The target was barstar, the barnase inhibitor: MRGSLDAFNDILGGGFGTPDNGWVLRWLNSELSRSALGYEATARRLQRLLRTCHPSNRPAIQVRLLRAEREEGATLFDEIVEIIRDHGPDPDQPQDGIRLELL

The starting nanobody (both chains numbered sequentially, without an antibody scheme) was: QVQLQESGGGLVQAGGSLRLSCVASGRTFSSSDRVWFRQAPGKERKFVAAIDLRDPEPAESVKGRFTISRDNAKNTVHLQMNSLKPEDTAVYYCHSARSLNDNSYWGKGTQVTVSS

Computed backbone of the complex, before any changes:
Amino acid sequence: MRGSLDAFNDILGGGFGTPDNGWVLRWLNSELSRSALGYEATARRLQRLLRTCHPSNRPAIQVRLLRAEREEGATLFDEIVEIIRDHGPDPDQPQDGIRLELL
Amino acid sequence: QVQLQESGGGLVQAGGSLRLSCVASGRTFSSSDRVWFRQAPGKERKFVAAIDLRDPEPAESVKGRFTISRDNAKNTVHLQMNSLKPEDTAVYYCHSARSLNDNSYWGKGTQVTVSS
């Protein structure tokens, strides 16, 4: 997923053919996704980052890995949900933005 | 695409308190992990405290004295530093990254000096 999250976030912001007014994003089988993108998957991702990251970032990544191993903090699933919800409805324009449904 | 700006550093006497702030700008920054590091002269950067969605984790060396918190509405993370000691003297850096990619962002740092 390297780089794909920045592109995903840009698409949610209304680029690249998405509707100009609000829409509903339905994430089907989201509980299976939550399990698959849980702490075990998060820890594996962080382990890969430790091998590839710039050395100055290793202390920060190591802290995040230790937390994931203790089943604490945000999972990959949580990070994706937060990206989507950053594009949610604005109170001033409630017809705009993305409404997330976890089904 | 994310910029971090620290503030709140300064000179304080031992036993005193300071509150650091890290403001983030950018479209997707509101929910990422935030980490405070510090760097004393001639030393490597050391972990101070982290906060993810809501769970704070201070380093053992500052546990009970430093508290990290976040205000997602203002994209801001705070580090409340109490009972300051001269060994807390350092430049304090805010750091943010996501587990899903290796985008890593550092602020410019804010100086904290604790006099005896």

Every structure and every effect on binding described here was computed, and none was measured in an experiment.

When R27L/S99L/L100Y was introduced, the predicted complex was no tighter or weaker. Neither the starting design nor this variant could be placed reliably on the target, so the added hydrophobic bulk in CDR1 and CDR3 left no contacts to interpret. The starting sequence was kept.

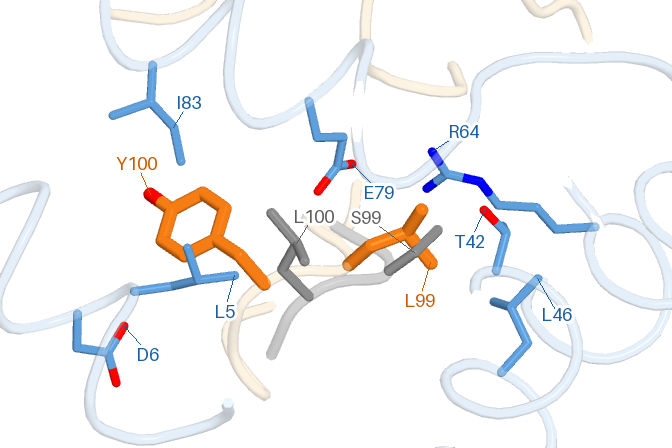
S99L and L100Y near target L5, L46, E79 and I83, with old side chains in gray, new ones in orange and target residues in blue. Throughout, dashed lines are the polar contacts of just the one model drawn; the text counts only contacts that most of the models share.

In comparison to the starting design, R98Q/S99A/D102G showed a large gain in predicted affinity and was carried forward. CDR3 now had a defined position: A99 lay against target L46 and hydrogen-bonded through its backbone to target R45 and E79. Q98 grazed target L49, R64 and E79, and G102 grazed target R45 and L49. Smaller, uncharged side chains may have let the loop approach these helices, though no single mutation could be credited.

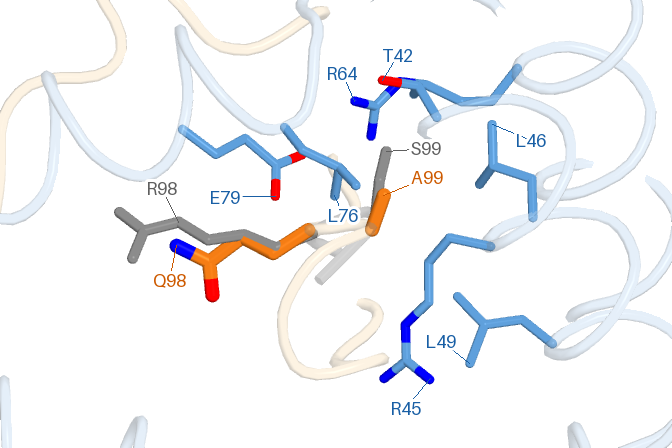
S99A and R98Q with target R45, L46, L49, R64 and E79.

D52E/E57S/N101T was expected to weaken the complex and was dropped. In CDR2, the longer E52 kept the salt bridge to target R67, but its hydrogen bond moved from the backbone of target G73 to that of A74. S57 replaced salt bridges to target R67 and R70 with a hydrogen bond to R67, while T101 in CDR3 touched the target only lightly. Binder D33 and F37 also lost contacts, suggesting a shifted fit.

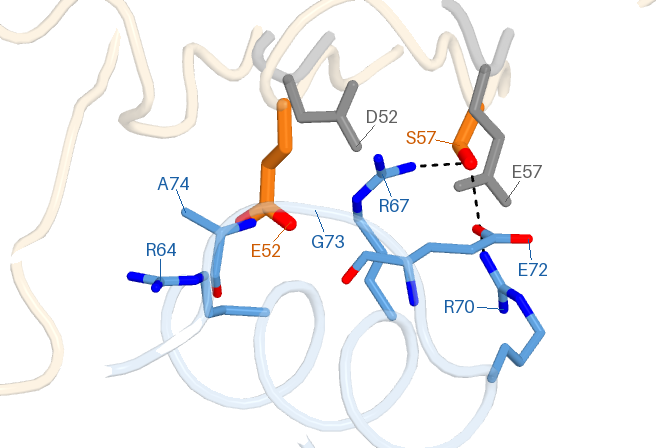
D52E and E57S with target R67, R70, G73 and A74.

D52T/E57G/A99W was predicted to impair binding severely, and no reliable pose remained. It removed the acids that had paired with target R67 and R70 and put tryptophan where alanine had fitted against target L46. Either lost charge pairing or crowding could have been responsible.

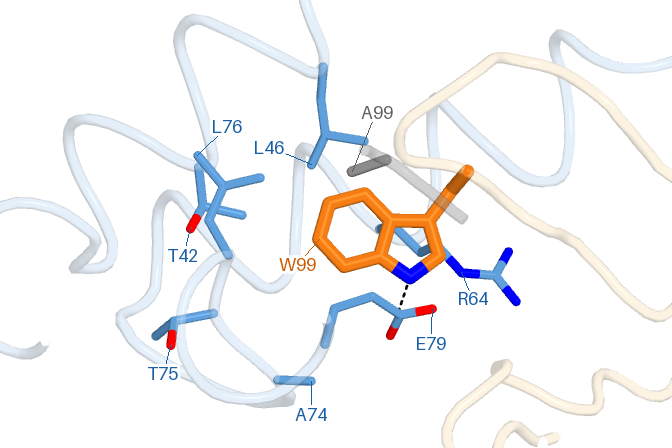
A99W with target L46, R64, L76 and E79.

With T28S/D52E/L100V, the modelled complex was weaker. S28 in CDR1 lost threonine's backbone hydrogen bond to target D86, and E52 lost the salt bridge to target R67. V100 kept the backbone bonds to target R45 and E79, while its packing moved from target L5, L76 and I80 to E79, I80 and I83. Binder D33 and F37 again lost contacts, as in the earlier variant containing D52E.

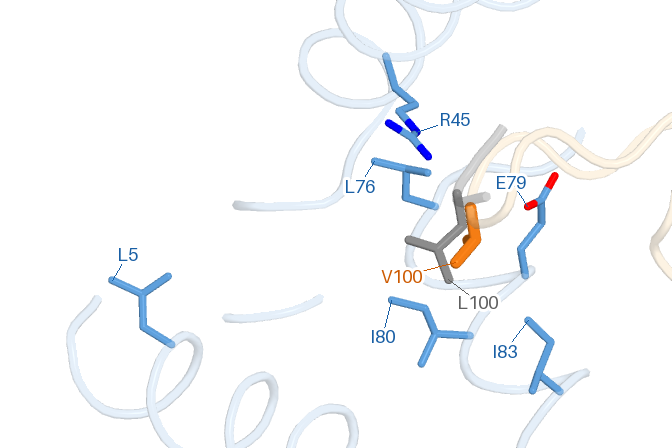
L100V with target L5, L76, E79, I80 and I83.

Compared with the best design so far, T28S/L100V/N101T showed a gain in predicted affinity and replaced it. V100 sat against target L5, L76, E79 and I80 with its backbone bonds intact, a compact hydrophobe on a largely nonpolar patch. S28 and T101 made only light contacts, and binder Q98 gained packing against target I83. This variant differed from the previous one only in keeping D52 and adding N101T, so one or both of those differences accounted for the reversal.

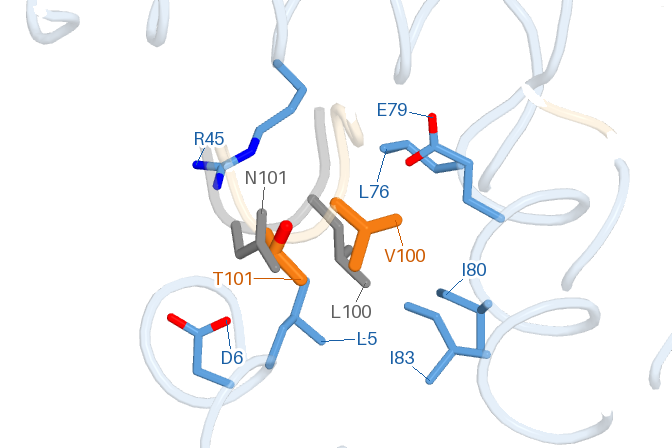
L100V and N101T with target L5, R45, L76, E79, I80 and I83.

R34V/D52E/A97D was expected to weaken the complex greatly. Position 34 in CDR1 had no lasting target contact either way, and E52 still paired with target R67. D97 in CDR3 exchanged a backbone hydrogen bond to target R64 for a salt bridge, but lay near the like charge of target E79. These contacts did not explain so large a loss.

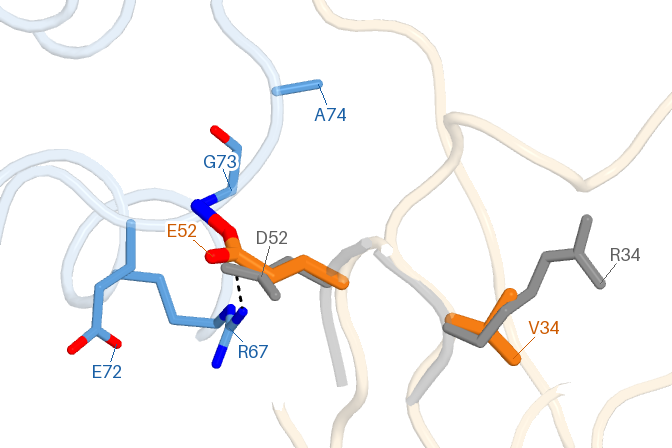
D52E and R34V with target R67, E72, G73 and A74.

I51D/E57D/A97D made no real difference to predicted binding and was not kept. D51 lost a faint contact with target R67, and D57 lost the salt bridges to target R67 and R70, which suggested that they were dispensable. D97 again sat between attraction to target R64 and repulsion from E79, so it seemed unlikely to have caused the previous large loss by itself.

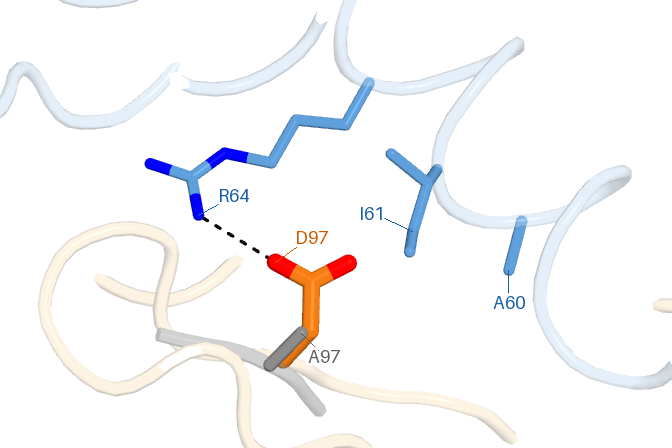
A97D with target A60, I61 and R64.

When S28I/H95E/S104H was introduced, the predicted complex was about as tight as before. I28 made a backbone hydrogen bond to target D86. In CDR3, H104 hydrogen-bonded to target N57 and rested against N57 and A60, while E95 loosened its hold on A60. Framework W106 lost its contacts with those same target residues, so the new histidine may simply have taken over its role. The mutations were not carried forward.

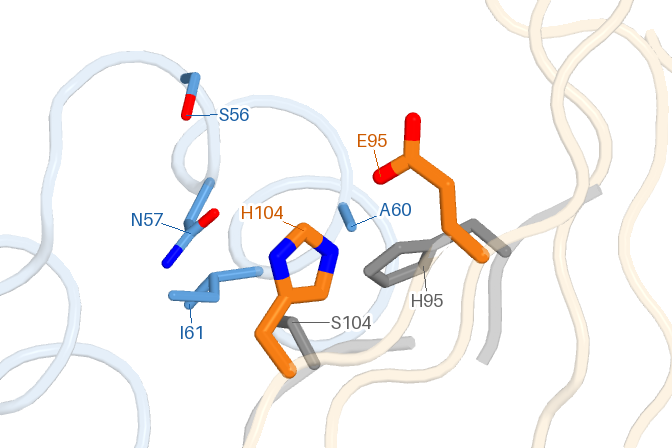
S104H and H95E with target S56, N57, A60 and I61.

Relative to the best design so far, A97Y/V100M/N103K showed a loss of predicted affinity. Y97 gave up the backbone bond to target R64 and lay against target L49 and I61. M100 reproduced valine's contacts, and position 103 stayed off the target. Binder A99 lost target L46, and W106 lost target N57 and A60, so the extra bulk may have unsettled CDR3.

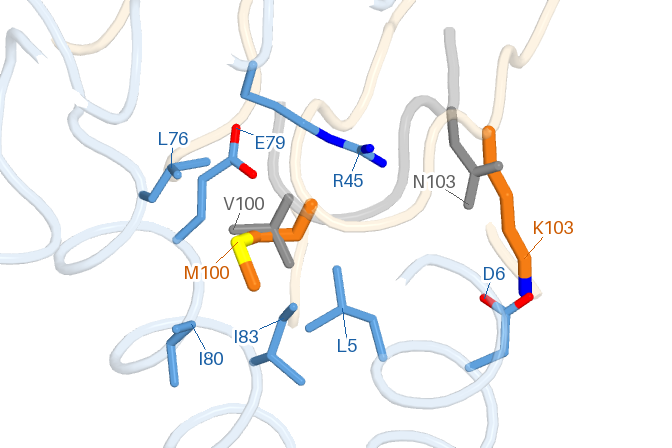
V100M and N103K with target L5, R45, L76, E79 and I80.

R27K/S31L/G102R was expected to weaken the complex sharply. K27 leaned on target D86 in place of arginine's hydrogen bond to the backbone of target R85. L31 lost serine's hydrogen bonds to target E82, which a leucine side chain cannot supply. R102 met target L49, but put a long, positive side chain where glycine had been close to target R45, plausibly adding to the cost.

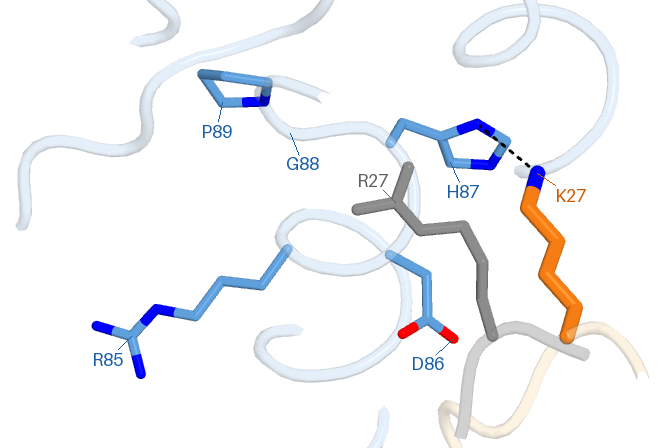
R27K with target R85, D86 and P89.

D33S/E57D/T101W was predicted to improve binding, and it became the best design so far. Where threonine had only skimmed the surface, W101 lay against target L5, N9 and I83, extending the nonpolar contact beside binder V100. S33 stayed against target R64 but gave up a salt bridge to R67, while D57 this time kept the bridges to target R67 and R70. Binder S30 gained a hydrogen bond to target D86, and S31 settled against target E82 and I83. Together these gains apparently outweighed contacts lost at binder A97, Q98 and A99.

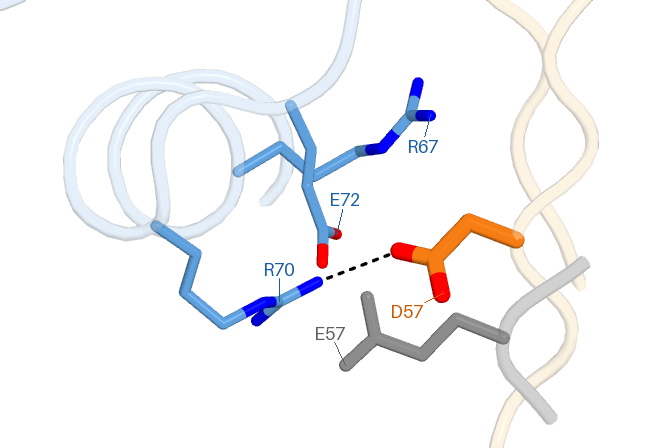
E57D with target R67, R70 and E72.

With R27Y/L53I/G102S, the modelled complex was much weaker. Y27 lost a marginal contact with target D86, I53 in CDR2 covered target A74, D78 and E82 as leucine had, and S102 added a hydrogen bond to target R45. Binder S31 lost its bond to target D86, but the contacts hardly explained the size of the drop. As with G102R, the loop may have needed glycine's small size or backbone freedom.

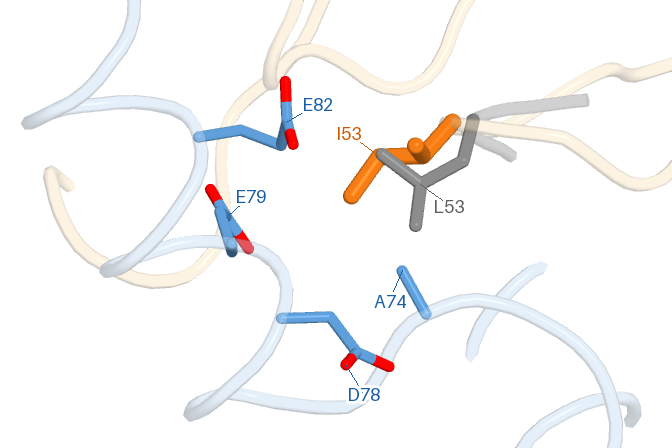
L53I with target A74, D78, E79 and E82.

In comparison to the best design so far, F29W/S30G/S31D showed a loss of predicted affinity. W29 reached target N9, D86 and H87, where phenylalanine had only brushed D86. However, G30 kept just a backbone bond to target D86 in place of serine's bonds to E82 and D86, and D31 lost both the bond to D86 and the packing against target E82 and I83. Removing hydroxyls and adding a negative charge likely suited this acidic patch poorly.

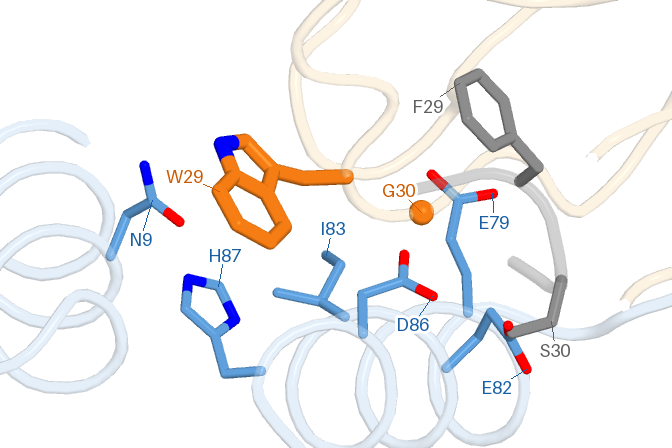
F29W and S30G with target N9, E82, I83, D86 and H87, the old binder laid onto the new pose.

S30L/D55S/V100R was expected to weaken the complex drastically, and the binder could no longer be placed with confidence. L30 lacked the hydroxyl that had served target E82 and D86, and S55 altered a CDR2 position whose backbone had bonded to target R67. R100 put a charge where valine had met target L5, I80 and I83, a plausible but unisolated cause.

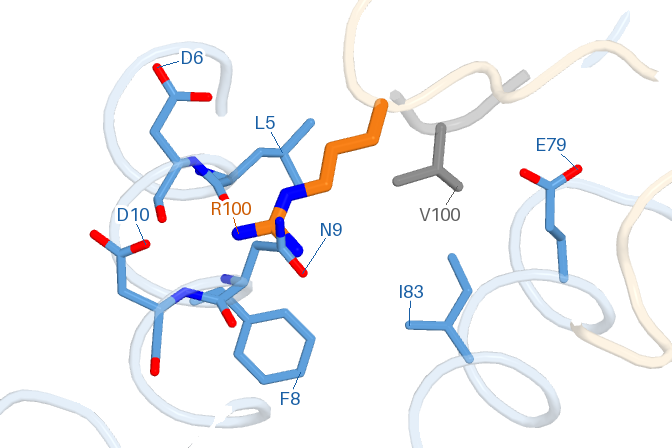
V100R with target L5, F8, E79 and I83, the variant laid onto the earlier design's pose.

I51E/D57H/W101F left computed binding about the same and was not adopted. F101 covered target L5, N9 and I83 as tryptophan had, suggesting that a smaller aromatic ring could serve. E51 lost a faint contact with target R67. H57 stayed against R67 without the salt bridges to it and R70, but also escaped the like charge of target E72, which may have offset the loss.

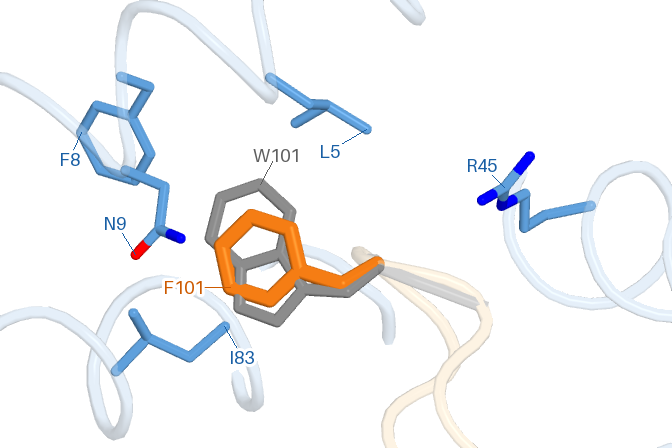
W101F with target L5, N9 and I83.

When D52E/D57S/S104G was introduced, the predicted complex was far weaker. E52 bridged target R64 as well as R67, but left the G73 and A74 loop that aspartate had rested on. S57 traded its salt bridges for a hydrogen bond to target R67, and G104 largely withdrew from target N57. Binder S30, S31 and V100 lost contacts with target E82, D86 and I80, respectively, suggesting a wider displacement that new salt bridges did not repay.

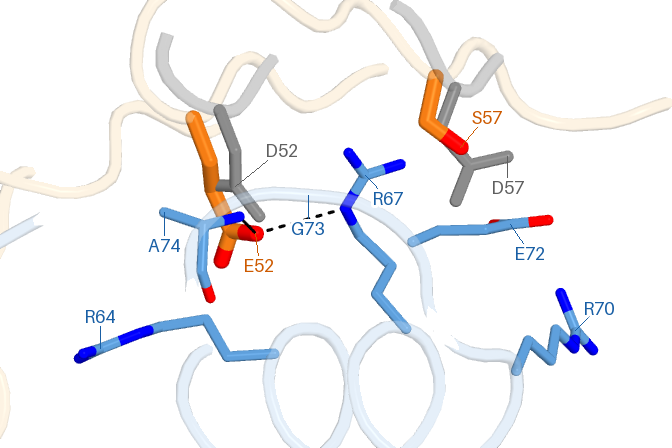
D52E and D57S with target R64, R67, R70, G73 and A74.

Against the best design so far, R27T/S28R/S30G showed a loss of predicted affinity. Where both positions had been peripheral, T27 hydrogen-bonded to target D86 and R28 to the backbone of target D86 and G88. Yet G30 lost serine's bonds to target E82 and D86, and binder S31 lost its bond to D86. The new bonds apparently could not replace those of the two serines.

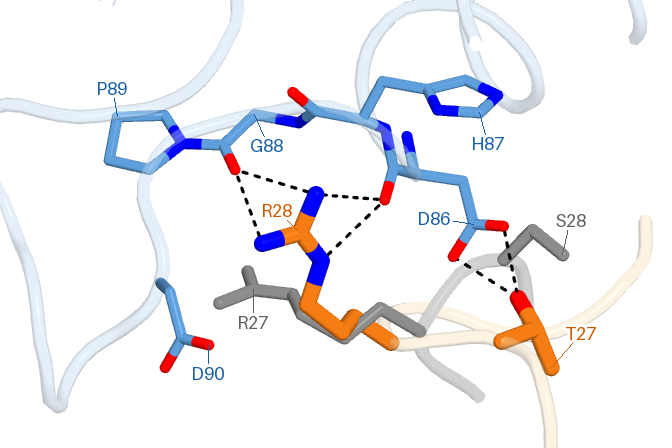
S28R and R27T with target D86, H87 and G88, the old binder laid onto the new pose.

R27V/F29L/H95E was expected to weaken the complex substantially. V27 and L29 lost light contacts with target D86, E95 still rested on target A60, and binder W101 lost target L5. H95E had appeared earlier in a neutral variant, which hinted at the CDR1 mutations, but the contacts left the large loss mostly unexplained.

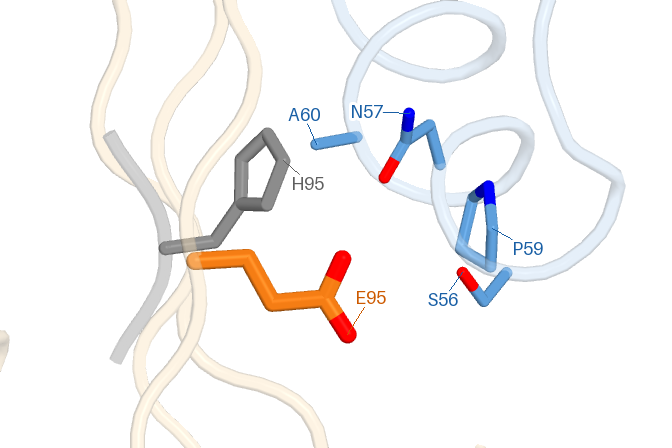
H95E with target S56, N57, P59 and A60.

The best design overall carried T28S/D33S/E57D/R98Q/S99A/L100V/N101W/D102G. It was predicted to bind far better than the starting design, with a moderately confident interface.

Its sequence was: QVQLQESGGGLVQAGGSLRLSCVASGRSFSSSSRVWFRQAPGKERKFVAAIDLRDPDPAESVKGRFTISRDNAKNTVHLQMNSLKPEDTAVYYCHSAQAVWGNSYWGKGTQVTVSS

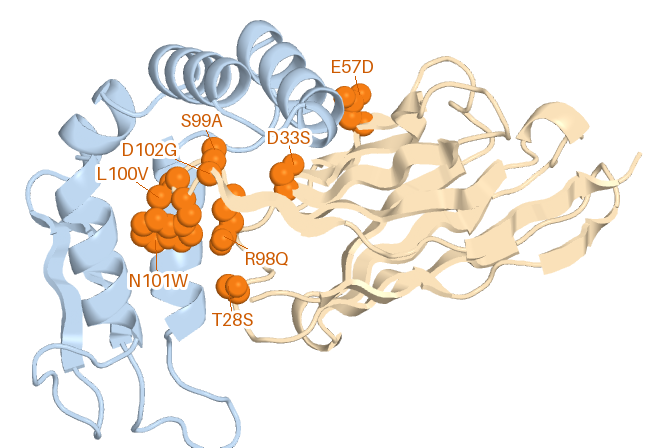
The whole final complex, with the target in pale blue, the binder in pale orange and side chains that differ from the start as orange spheres.

Because mutations always came in groups, the preferences at individual positions remained inferences. In CDR3, the predictions favored a small A99 and a compact, hydrophobic V100, both bonding through the backbone to target R45 and E79, with V100 covering target L5, I80 and I83. They also favored an aromatic ring at binder 101, tryptophan or phenylalanine, against target L5, N9 and I83, and glycine at binder 102. Variants with bulk at 99, arginine at 100 or a side chain restored at 102 fared poorly.

In CDR1, the predictions favored small hydrogen-bond donors, S30 and S31, facing target E82 and D86, over glycine, leucine or another acid. They also favored leaving binder R27 alone, for reasons its contacts did not reveal. In CDR2, they favored the short D52 paired with target R67 beside G73 and A74, with binder L53 against target A74, D78 and E82. Every variant containing D52E was predicted to bind more weakly, whereas the salt bridges from binder 57 appeared optional. Framework F37, F47 and W106 completed the interface along target N57, P59, A60 and V63. Overall, the predictions favored preserving this close fit over adding charge pairs or bulk at its edges.